Researcher: This site on UPF0301 protein GX963_13375, from a Bacteroidales bacterium, spreads greasy and aromatic side chains over short helices and loops, with charges in between. How does a three-helix minibinder cover them without burying polar groups that have no partner?

Target: MSINPALFRIESNNMPPEKGRLLLAEPFLPDLNFRRAVIILIEHNENGTMGIVLNHQFSKLTLNKVIKDLSVNAEIPLFNGGPVSNDTLFYLHTFDNVPGSLPIQEGLYLNGNFDLIKTMLEEGEDIEGKIRFFLGCSGWGYEQLQRELKQNSWIVTEEKTEILLNPNTSDLWEEVMTNQGGKYSIWAKYPLSIESN

Starting binder: SRRKFRRFKDELVDYLKENYSEDEASELLAFFAQFIIERFGKDLDALLFLKGFLKAFIDDFGIDITDELQDALDEVEDAIDEFLA

Here is the predicted structure of the unmutated complex.
């Protein structure tokens, strides 16, 4: 009698992708750009889908090293948002008074007036859990995301802004994946690297 | 972490003992090993964890190694050896 390997596969959950929703990488997705990634969708329409990987911190590169004349003593973490436009700065934040920012979901905004953001940083504003900086983003062409969803590469889900911006990003994927329940709470614990062990 | 690895192994052992025969669990582990090798065959850390997981699981589950599981263990060893060659 053949055993059914469904235990090891994610399954479609019928939630459609949309701006403000997440893509969770399936537990065993091997692509290093997206391994155990939590991706916030910042655009989803007939022309394609754009997202930012929330939880892939650069080990050595920081905002201080990429922004000229930033007068801040503390090193500000920088994240790899994805392989597209990897020299472009993006920031996700909770400030509803930054001109030009784009609302993404309740309490979460994209970009906006960087001079205001820079001033906040230089004046020592408490930014922990309130803003995150990224180089690059992720993109899917027309129908590409639909094919990847059909191939069970992603779980579409939602999560509160305060969880998405929690400074402890190393546990984010496991936390959100565990919240999906069932077999996902088991597979979220499988370590894929020595650093995890 | 080693704590996460042990917890994962223990939970999977318990699940398989409650739901599957010894032969079915062995077949499932062999399938899992192939699944990991296909996806992570060029990731030494992943192969090392797979090897350690399979050996620890077999010991804890108390099963006789089937031909399929032994083949999977041999394949993991071969993949590691090729990486280190």
């Amino acid at each position: 009698m053949s055993i059914n390997p469904a235990l090891f596969r994610i399954e479609s959950n019928n939630m459609p992708p949309e701006k403000g929703r997440l893509l969770l990488a399936e537990p065993f997705l091997p692509d290093l750009n997206f391994r155990r990634a939590v991706i916030i969708l910042i655009e989803h329409n007939e022309n394609g889908t754009m997202g930012i990987v929330l939880n892939h911190q650069f080990s050595k590169l920081t905002l201080n090293k990429v922004i000229k004349d930033l007068s801040v003593n503390a090193e500000i973490p920088l994240f790899n948002g994805g392989p597209v436009s990897n020299d472009t700065l993006f920031y996700l934040h909770t400030f509803d008074n930054v001109p030009g920012s784009l609302p993404i979901q309740e309490g979460l905004y994209l970009n906006g007036n960087f001079d205001l953001i820079k001033t906040m940083l230089e004046e020592g504003e408490d930014i922990e859990g309130k803003i995150r900086f990224f180089l690059g983003c992720s993109g899917w062409g027309y129908e590409q995301l639909q094919r990847e969803l059909k191939q069970n590469s992603w779980i579409v889900t939602e999560e509160k802004t305060e969880i998405l911006l929690n400074p402890n990003t190393s546990d984010l994927w496991e936390e959100v994946m565990t919240n999906q329940g069932g077999k996902y709470s088991i597979w979220a614990k499988y370590p894929l690297s020595i650093e995890s062990n | 972490s080693r704590r996460k690895f042990r917890r994962f192994k223990d939970e999977l052992v318990d699940y398989l003992k409650e739901n599957y025969s010894e032969d079915e669990a062995s077949e499932l582990l062999a399938f899992f090993a192939q699944f990991i090798i296909e996806r992570f065959g060029k990731d030494l850390d992943a192969l090392l964890f797979l090897k350690g997981f399979l050996k620890a699981f077999i010991d804890d589950f108390g099963i006789d190694i089937t031909d399929e599981l032994q083949d999977a263990l041999d394949e993991v060893e071969d993949a590691i050896d090729e990486f280190l060659a």

Modeller: At the outset, helix 1 faces the target's I186 to Y190, helix 2 reaches from its N-terminus to its F28 loop, and helix 3 meets its P191 to I194. All structures and binding outcomes here are computer predictions, not lab measurements. Each round mutates the parent, the best binder so far.

Researcher: Summarise the binding consequence of L28Y+F31M.

Modeller: Predicted binding is about the same, so the parent stays. In helix 2, Y28 keeps the target's I3 and F8, adds L7 and W187, and hydrogen-bonds to the F8 backbone. M31 extends from the target's P5 to M1 and F8. Losses in helix 3 may offset these gains.

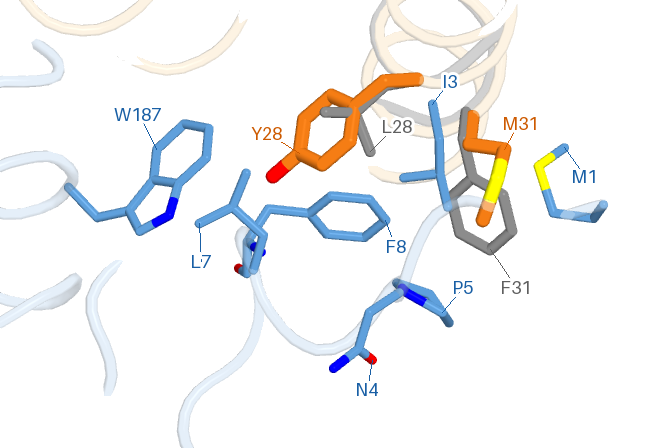
L28Y+F31M near the target's I3, P5 and F8, with old side chains gray, new ones orange and target residues blue. Each close-up shows one of several predicted models, with close polar atoms joined by dashes; the text counts only contacts that most of the models share.

Researcher: Could R2Q+F8P+L12K+D43S cost the binder some of its grip?

Modeller: Yes, the predicted grip loosens, no reliable pose emerges, and all four are dropped. Binder F8 lay against the target's I186, W187, K189 and Y190, and proline there could distort helix 1. K12 brings a charge near the target's W187, and S43 cannot keep the salt bridge to its R35. Binder R2 was peripheral. The blame cannot be divided.

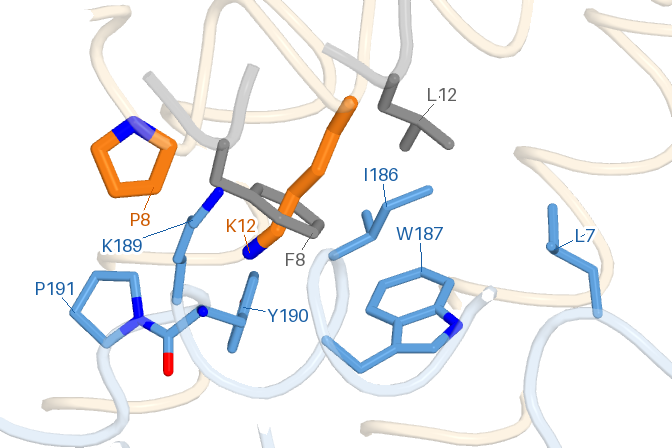
F8P+L12K laid onto the parent's pose, near the target's I186, W187 and Y190.

Researcher: Should I expect F49V to leave binding intact, or change it?

Modeller: Change it, for the better in the model, and V49 is carried forward. In helix 3, valine keeps the ring's contacts with the target's P191, S193 and I194 and adds Y190, which binder F53 now reaches too. The smaller side chain probably lets the helix settle closer.

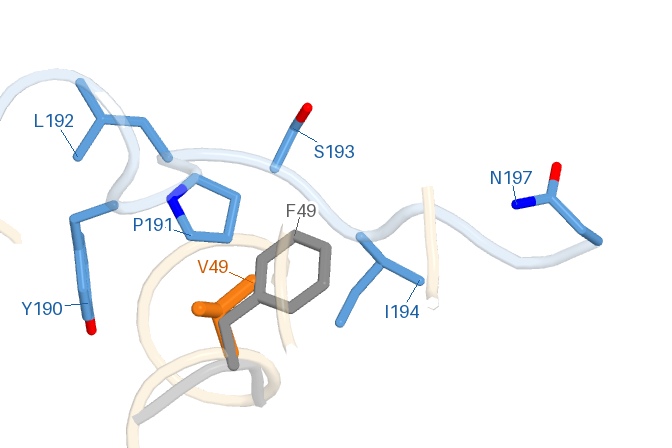
F49V beside the target's Y190 to I194.

Researcher: What is the consequence of F8Y+F35W+I36D+F53I?

Modeller: Predicted binding is greatly reduced, with no trustworthy pose, and the parent stands. Binder F35 and I36 both touched the target's F28, and F53 its Y190. Aspartate against a phenyl ring looks costly, but the added hydroxyl at 8, extra bulk at 35 or lost ring at 53 could also matter.

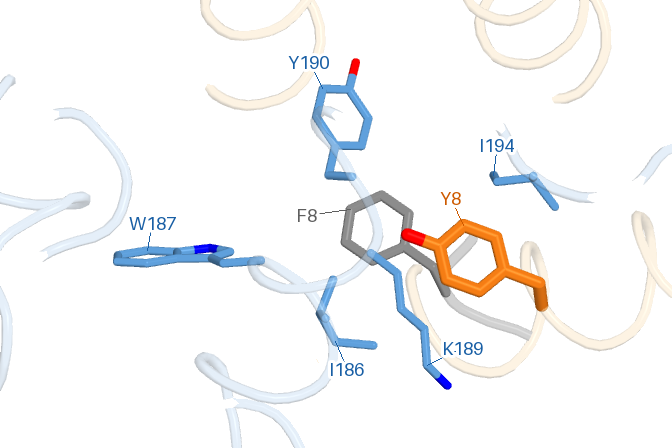
F8Y near the target's I186, W187, K189 and Y190.

Researcher: Could F8N+L16I weaken the hold on the target?

Modeller: No, the modelled hold tightens, and both enter the parent. N8 gives up the ring's contacts with the target's I186, W187 and Y190, but stays against K189 and hydrogen-bonds to its backbone. Binder L12 shifts onto the target's K189 and Y190, perhaps covering for the ring. L16 only grazed the target's L7, and I16 has no consistent contact.

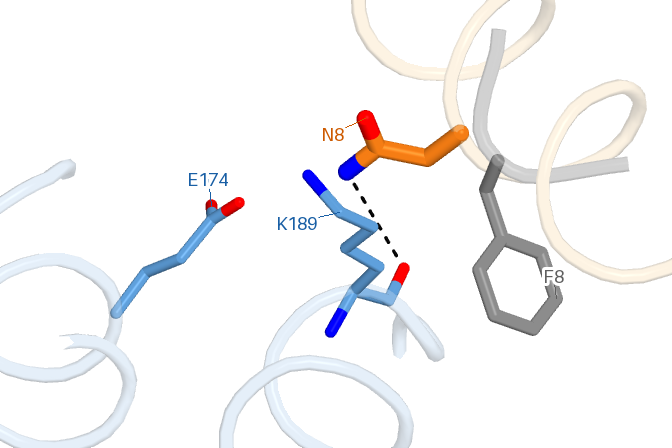
F8N near the target's E174 and K189, with the old binder laid onto the new pose.

Researcher: Should I expect N8F+A46Q to change binding?

Modeller: Yes, the prediction worsens, and neither is kept. F8 recovers its earlier packing but loses the hydrogen bond, and binder L12 leaves the target's K189 and Y190. In helix 3, A46 hardly met the target's L192, whereas Q46 bonds to the backbone there and at P191. Those new bonds are not enough to make the pair a gain.

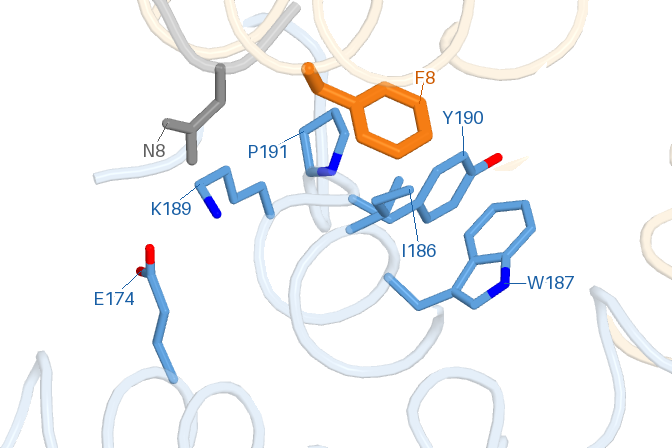
N8F beside the target's I186, W187, K189 and Y190.

Researcher: Summarise the effect of I16L alone.

Modeller: Computed binding is essentially unaltered, and the parent keeps I16. Neither isomer steadily touches the target from this spot in helix 1. That suggests F8N supplied the earlier gain of F8N+L16I.

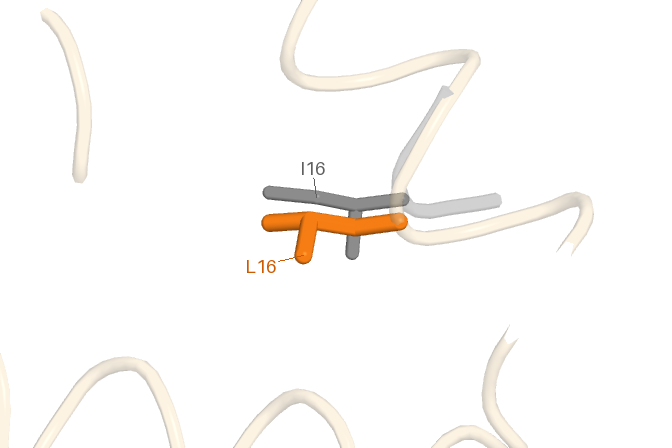
I16L, with no target residue near enough to draw.

Researcher: Could N8F+L12M+Y15Q+F31W cost some grip?

Modeller: No, the predicted grip tightens, and this becomes the parent. F8 again trades the hydrogen bond for broad packing. L12 touched the target's I186, K189 and Y190, while flexible M12 spans L7, F8, I186 and W187, linking two target helices. Q15 adds the target's L7 to I186, and W31 moves from its I3 to P5, retaining F8. No single mutation can claim the gain, but the value of a ring at 8 seems to depend on its neighbours.

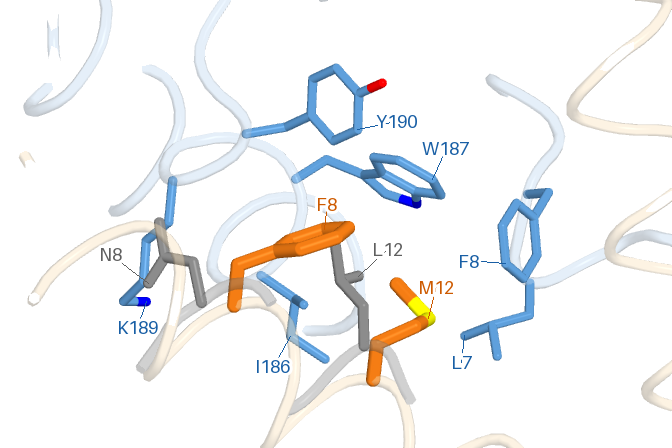
L12M+N8F near the target's L7, F8, I186 and W187, with the old binder laid onto the new pose.

Researcher: Would V49F leave binding intact, or change it?

Modeller: Change it, much for the worse in the model, so V49 stays. The ring keeps the target's Y190 and P191 but loses S193 and I194. Valine has now won in two backgrounds, which suggests this loop leaves little room.

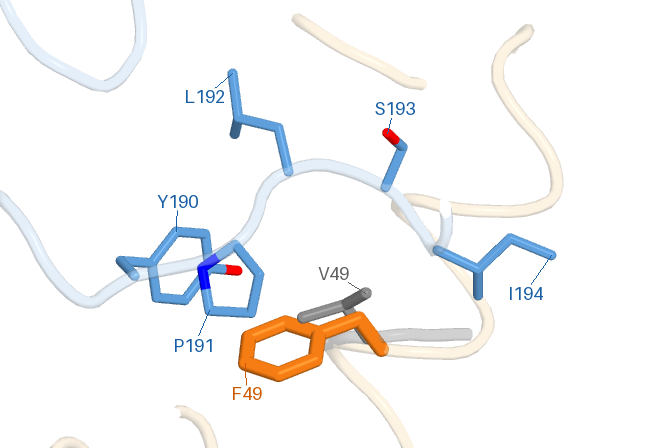
V49F beside the target's Y190 to I194.

Researcher: What does Y20V+F40Y do to binding?

Modeller: It sharply reduces predicted binding and is discarded. Y20, in the binder's loop after helix 1, touched the target's L7 and hydrogen-bonded to its N4 backbone. Valine does neither. Y40 keeps the target's F28, P30 and R35, adding L192 and bonds to the F28 and L29 backbone. Losing Y20 is the likelier cause, though it is not isolated.

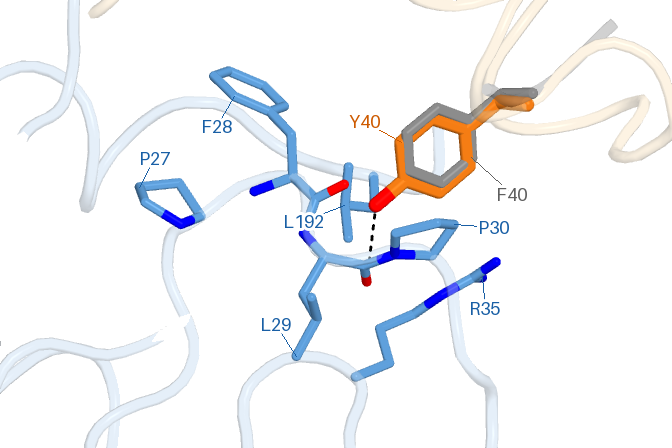
F40Y near the target's F28, L29, P30 and R35.

Researcher: Could M12L+E27M loosen the grip?

Modeller: Yes, the modelled grip loosens, and the parent is retained. L12 holds only the target's W187, giving up L7, F8 and I186, while binder position 27 touches the target's I3 either way. I infer that methionine's longer, unbranched chain suits this arrangement, though E27M may contribute.

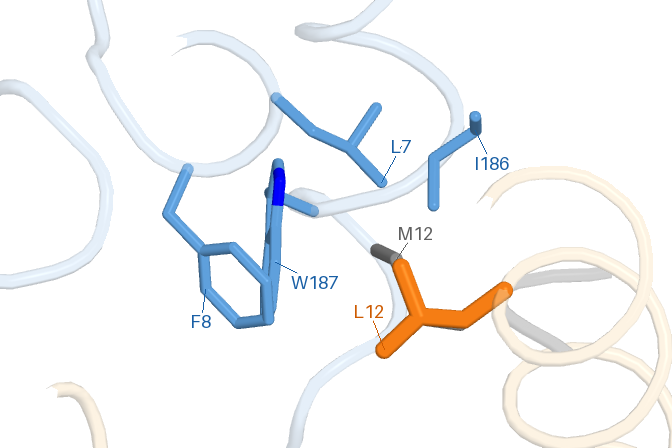
M12L near the target's L7, F8, I186 and W187.

Researcher: Should I expect Q15E to leave binding intact?

Modeller: No, it changes for the worse in the prediction, so Q15 remains. Glutamate keeps the target's L7 but loses I186. The shapes are nearly identical, so the likely cost is a charge beside two greasy side chains.

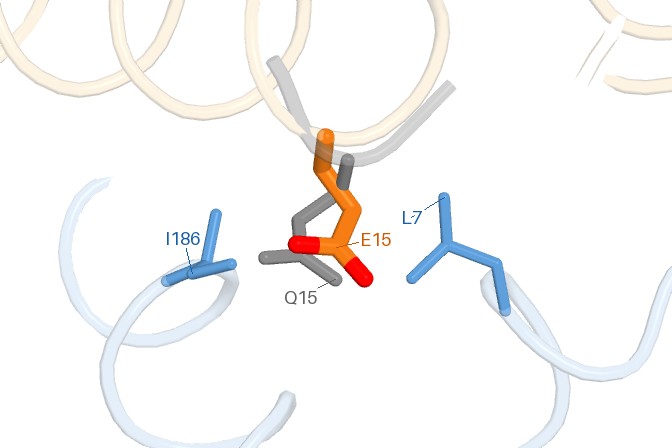
Q15E beside the target's L7 and I186.

Researcher: Summarise the consequence of L50P.

Modeller: Predicted binding falls steeply, no dependable pose remains, and the parent keeps L50. That leucine only brushed the target's Y190, so lost contact explains little. Proline lacks the backbone NH a helix needs, and probably disrupts helix 3 next to binder V49.

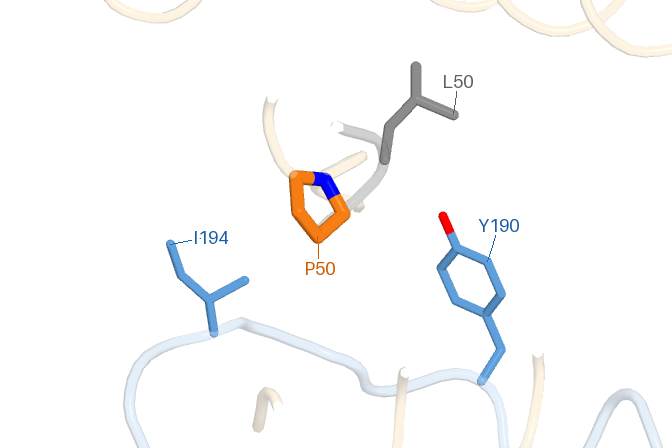
L50P near the target's Y190 and I194.

Researcher: Could R7H cost any grip?

Modeller: No, the computed grip stays about as before, and R7 is kept. Both side chains lie against the target's K189 from helix 1. Histidine removes a close pairing of positive charges, but that repulsion apparently matters little.

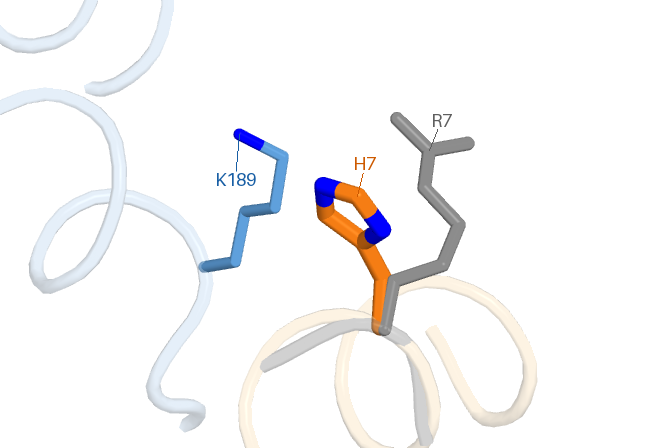
R7H beside the target's K189.

Researcher: Would F32V preserve binding, or change it?

Modeller: Change it, greatly for the worse in the model, and F32 stays. From helix 2, the ring touches four target aromatics: F8, F28, W187 and Y190. Valine reaches only the first, probably leaving a hollow at the centre of the interface.

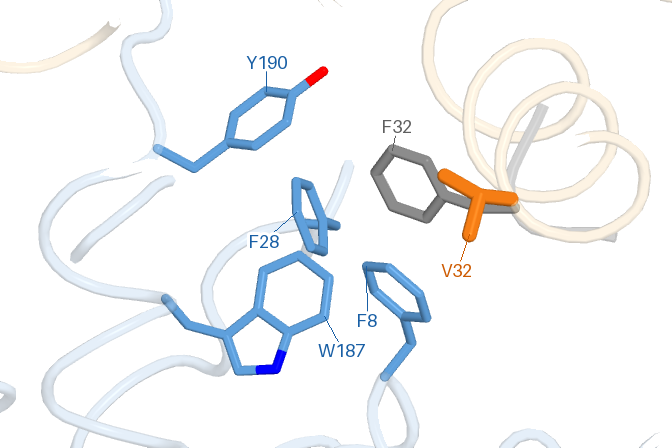
F32V among the target's F8, F28, W187 and Y190.

Researcher: What is the binding consequence of F35S?

Modeller: Predicted binding is enhanced, and S35 joins the parent. The ring lay against the target's F28, while serine makes no lasting contact. Binder L29 gains the target's F8 as W31 loses it, so helix 2 may shift a little, but the contacts do not really explain the gain.

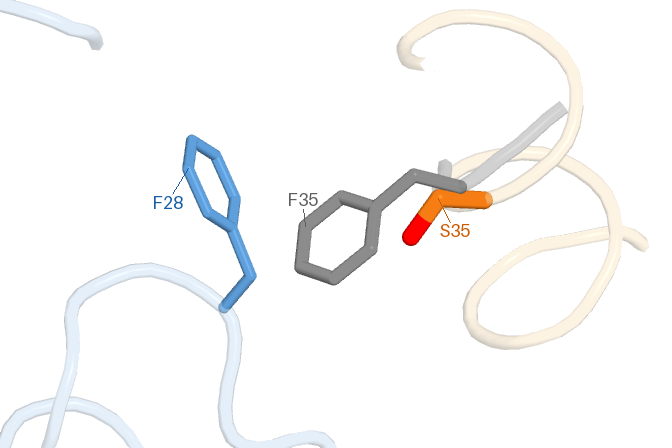
F35S near the target's F28.

Researcher: Could I16L+F40W cost the binder some grip?

Modeller: No, the predicted grip tightens, and both are carried forward. L16 adds the target's L7 to the F8 that I16 had come to touch. At the end of helix 2, W40 keeps the target's F28, P30 and R35, reaches L192, and hydrogen-bonds to the F28 backbone. I16L was neutral before, which points to tryptophan, but the background differs and Y40 made similar contacts in a losing pair.

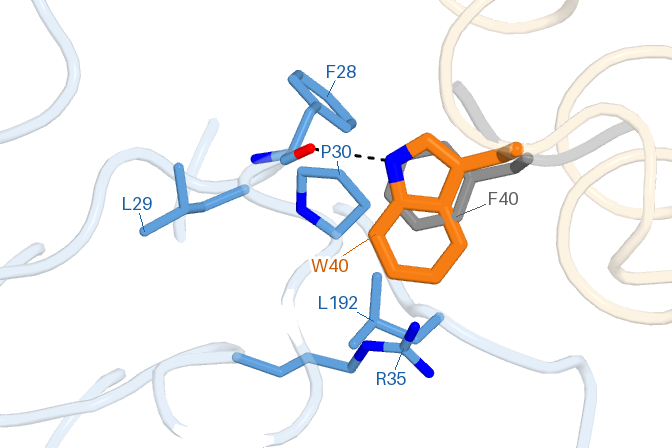
F40W near the target's F28, P30, R35 and L192.

Researcher: Should I expect F8V to leave binding intact, or change it?

Modeller: Change it, much for the worse in the prediction, so F8 stays. Valine keeps the target's K189 and Y190 but loses I186 and W187. It presumably offers neither the ring's reach nor the hydrogen bond that asparagine made in an earlier parent.

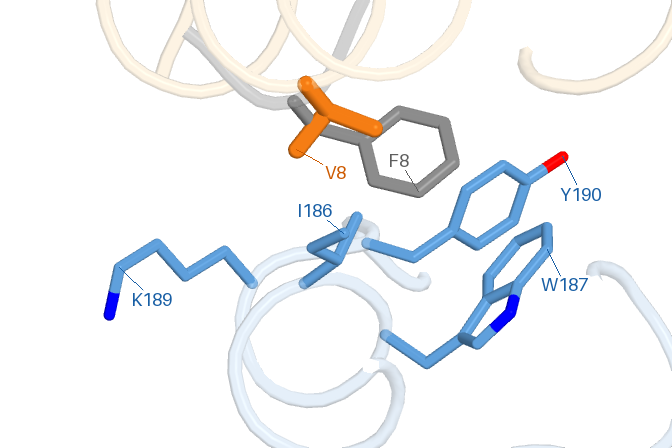
F8V near the target's I186, W187, K189 and Y190.

Researcher: Which design comes out best?

Modeller: The one carrying L12M+Y15Q+F31W+F35S+F40W+F49V relative to the start. Its predicted binding is far better, and its interface is modelled with confidence.

Final binder: SRRKFRRFKDEMVDQLKENYSEDEASELLAWFAQSIIERWGKDLDALLVLKGFLKAFIDDFGIDITDELQDALDEVEDAIDEFLA

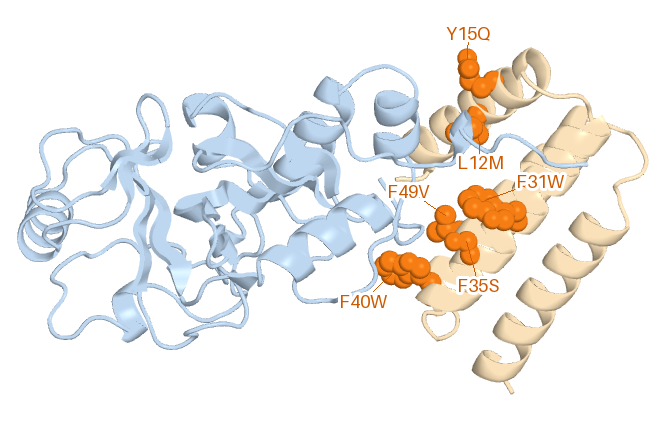
The final complex, with the target pale blue, the binder pale orange and side chains that differ from the start as orange spheres.

Researcher: So what does this target want from a binder?

Modeller: The predictions favor a central ring at binder position 32, among the target's aromatics, and a compact hydrophobic side chain at 49, against its Y190 to I194 loop. On helix 1 they favor F8 alongside M12, covering the target's I186 and W187, although N8 works with different neighbours. They also prefer neutral glutamine to glutamate at 15 and serine to phenylalanine at 35.

Less certainly, they favor Y20 and W40, which each combine packing with a hydrogen bond to the target's backbone. Around the edge, binder K4, E11, R39 and D43 keep salt bridges to the target's E174, K189, E26 and R35, though none is tested alone.

The predictions disfavor proline within the helices, charge against greasy patches, bulk at 49, and valine at 8 or 32.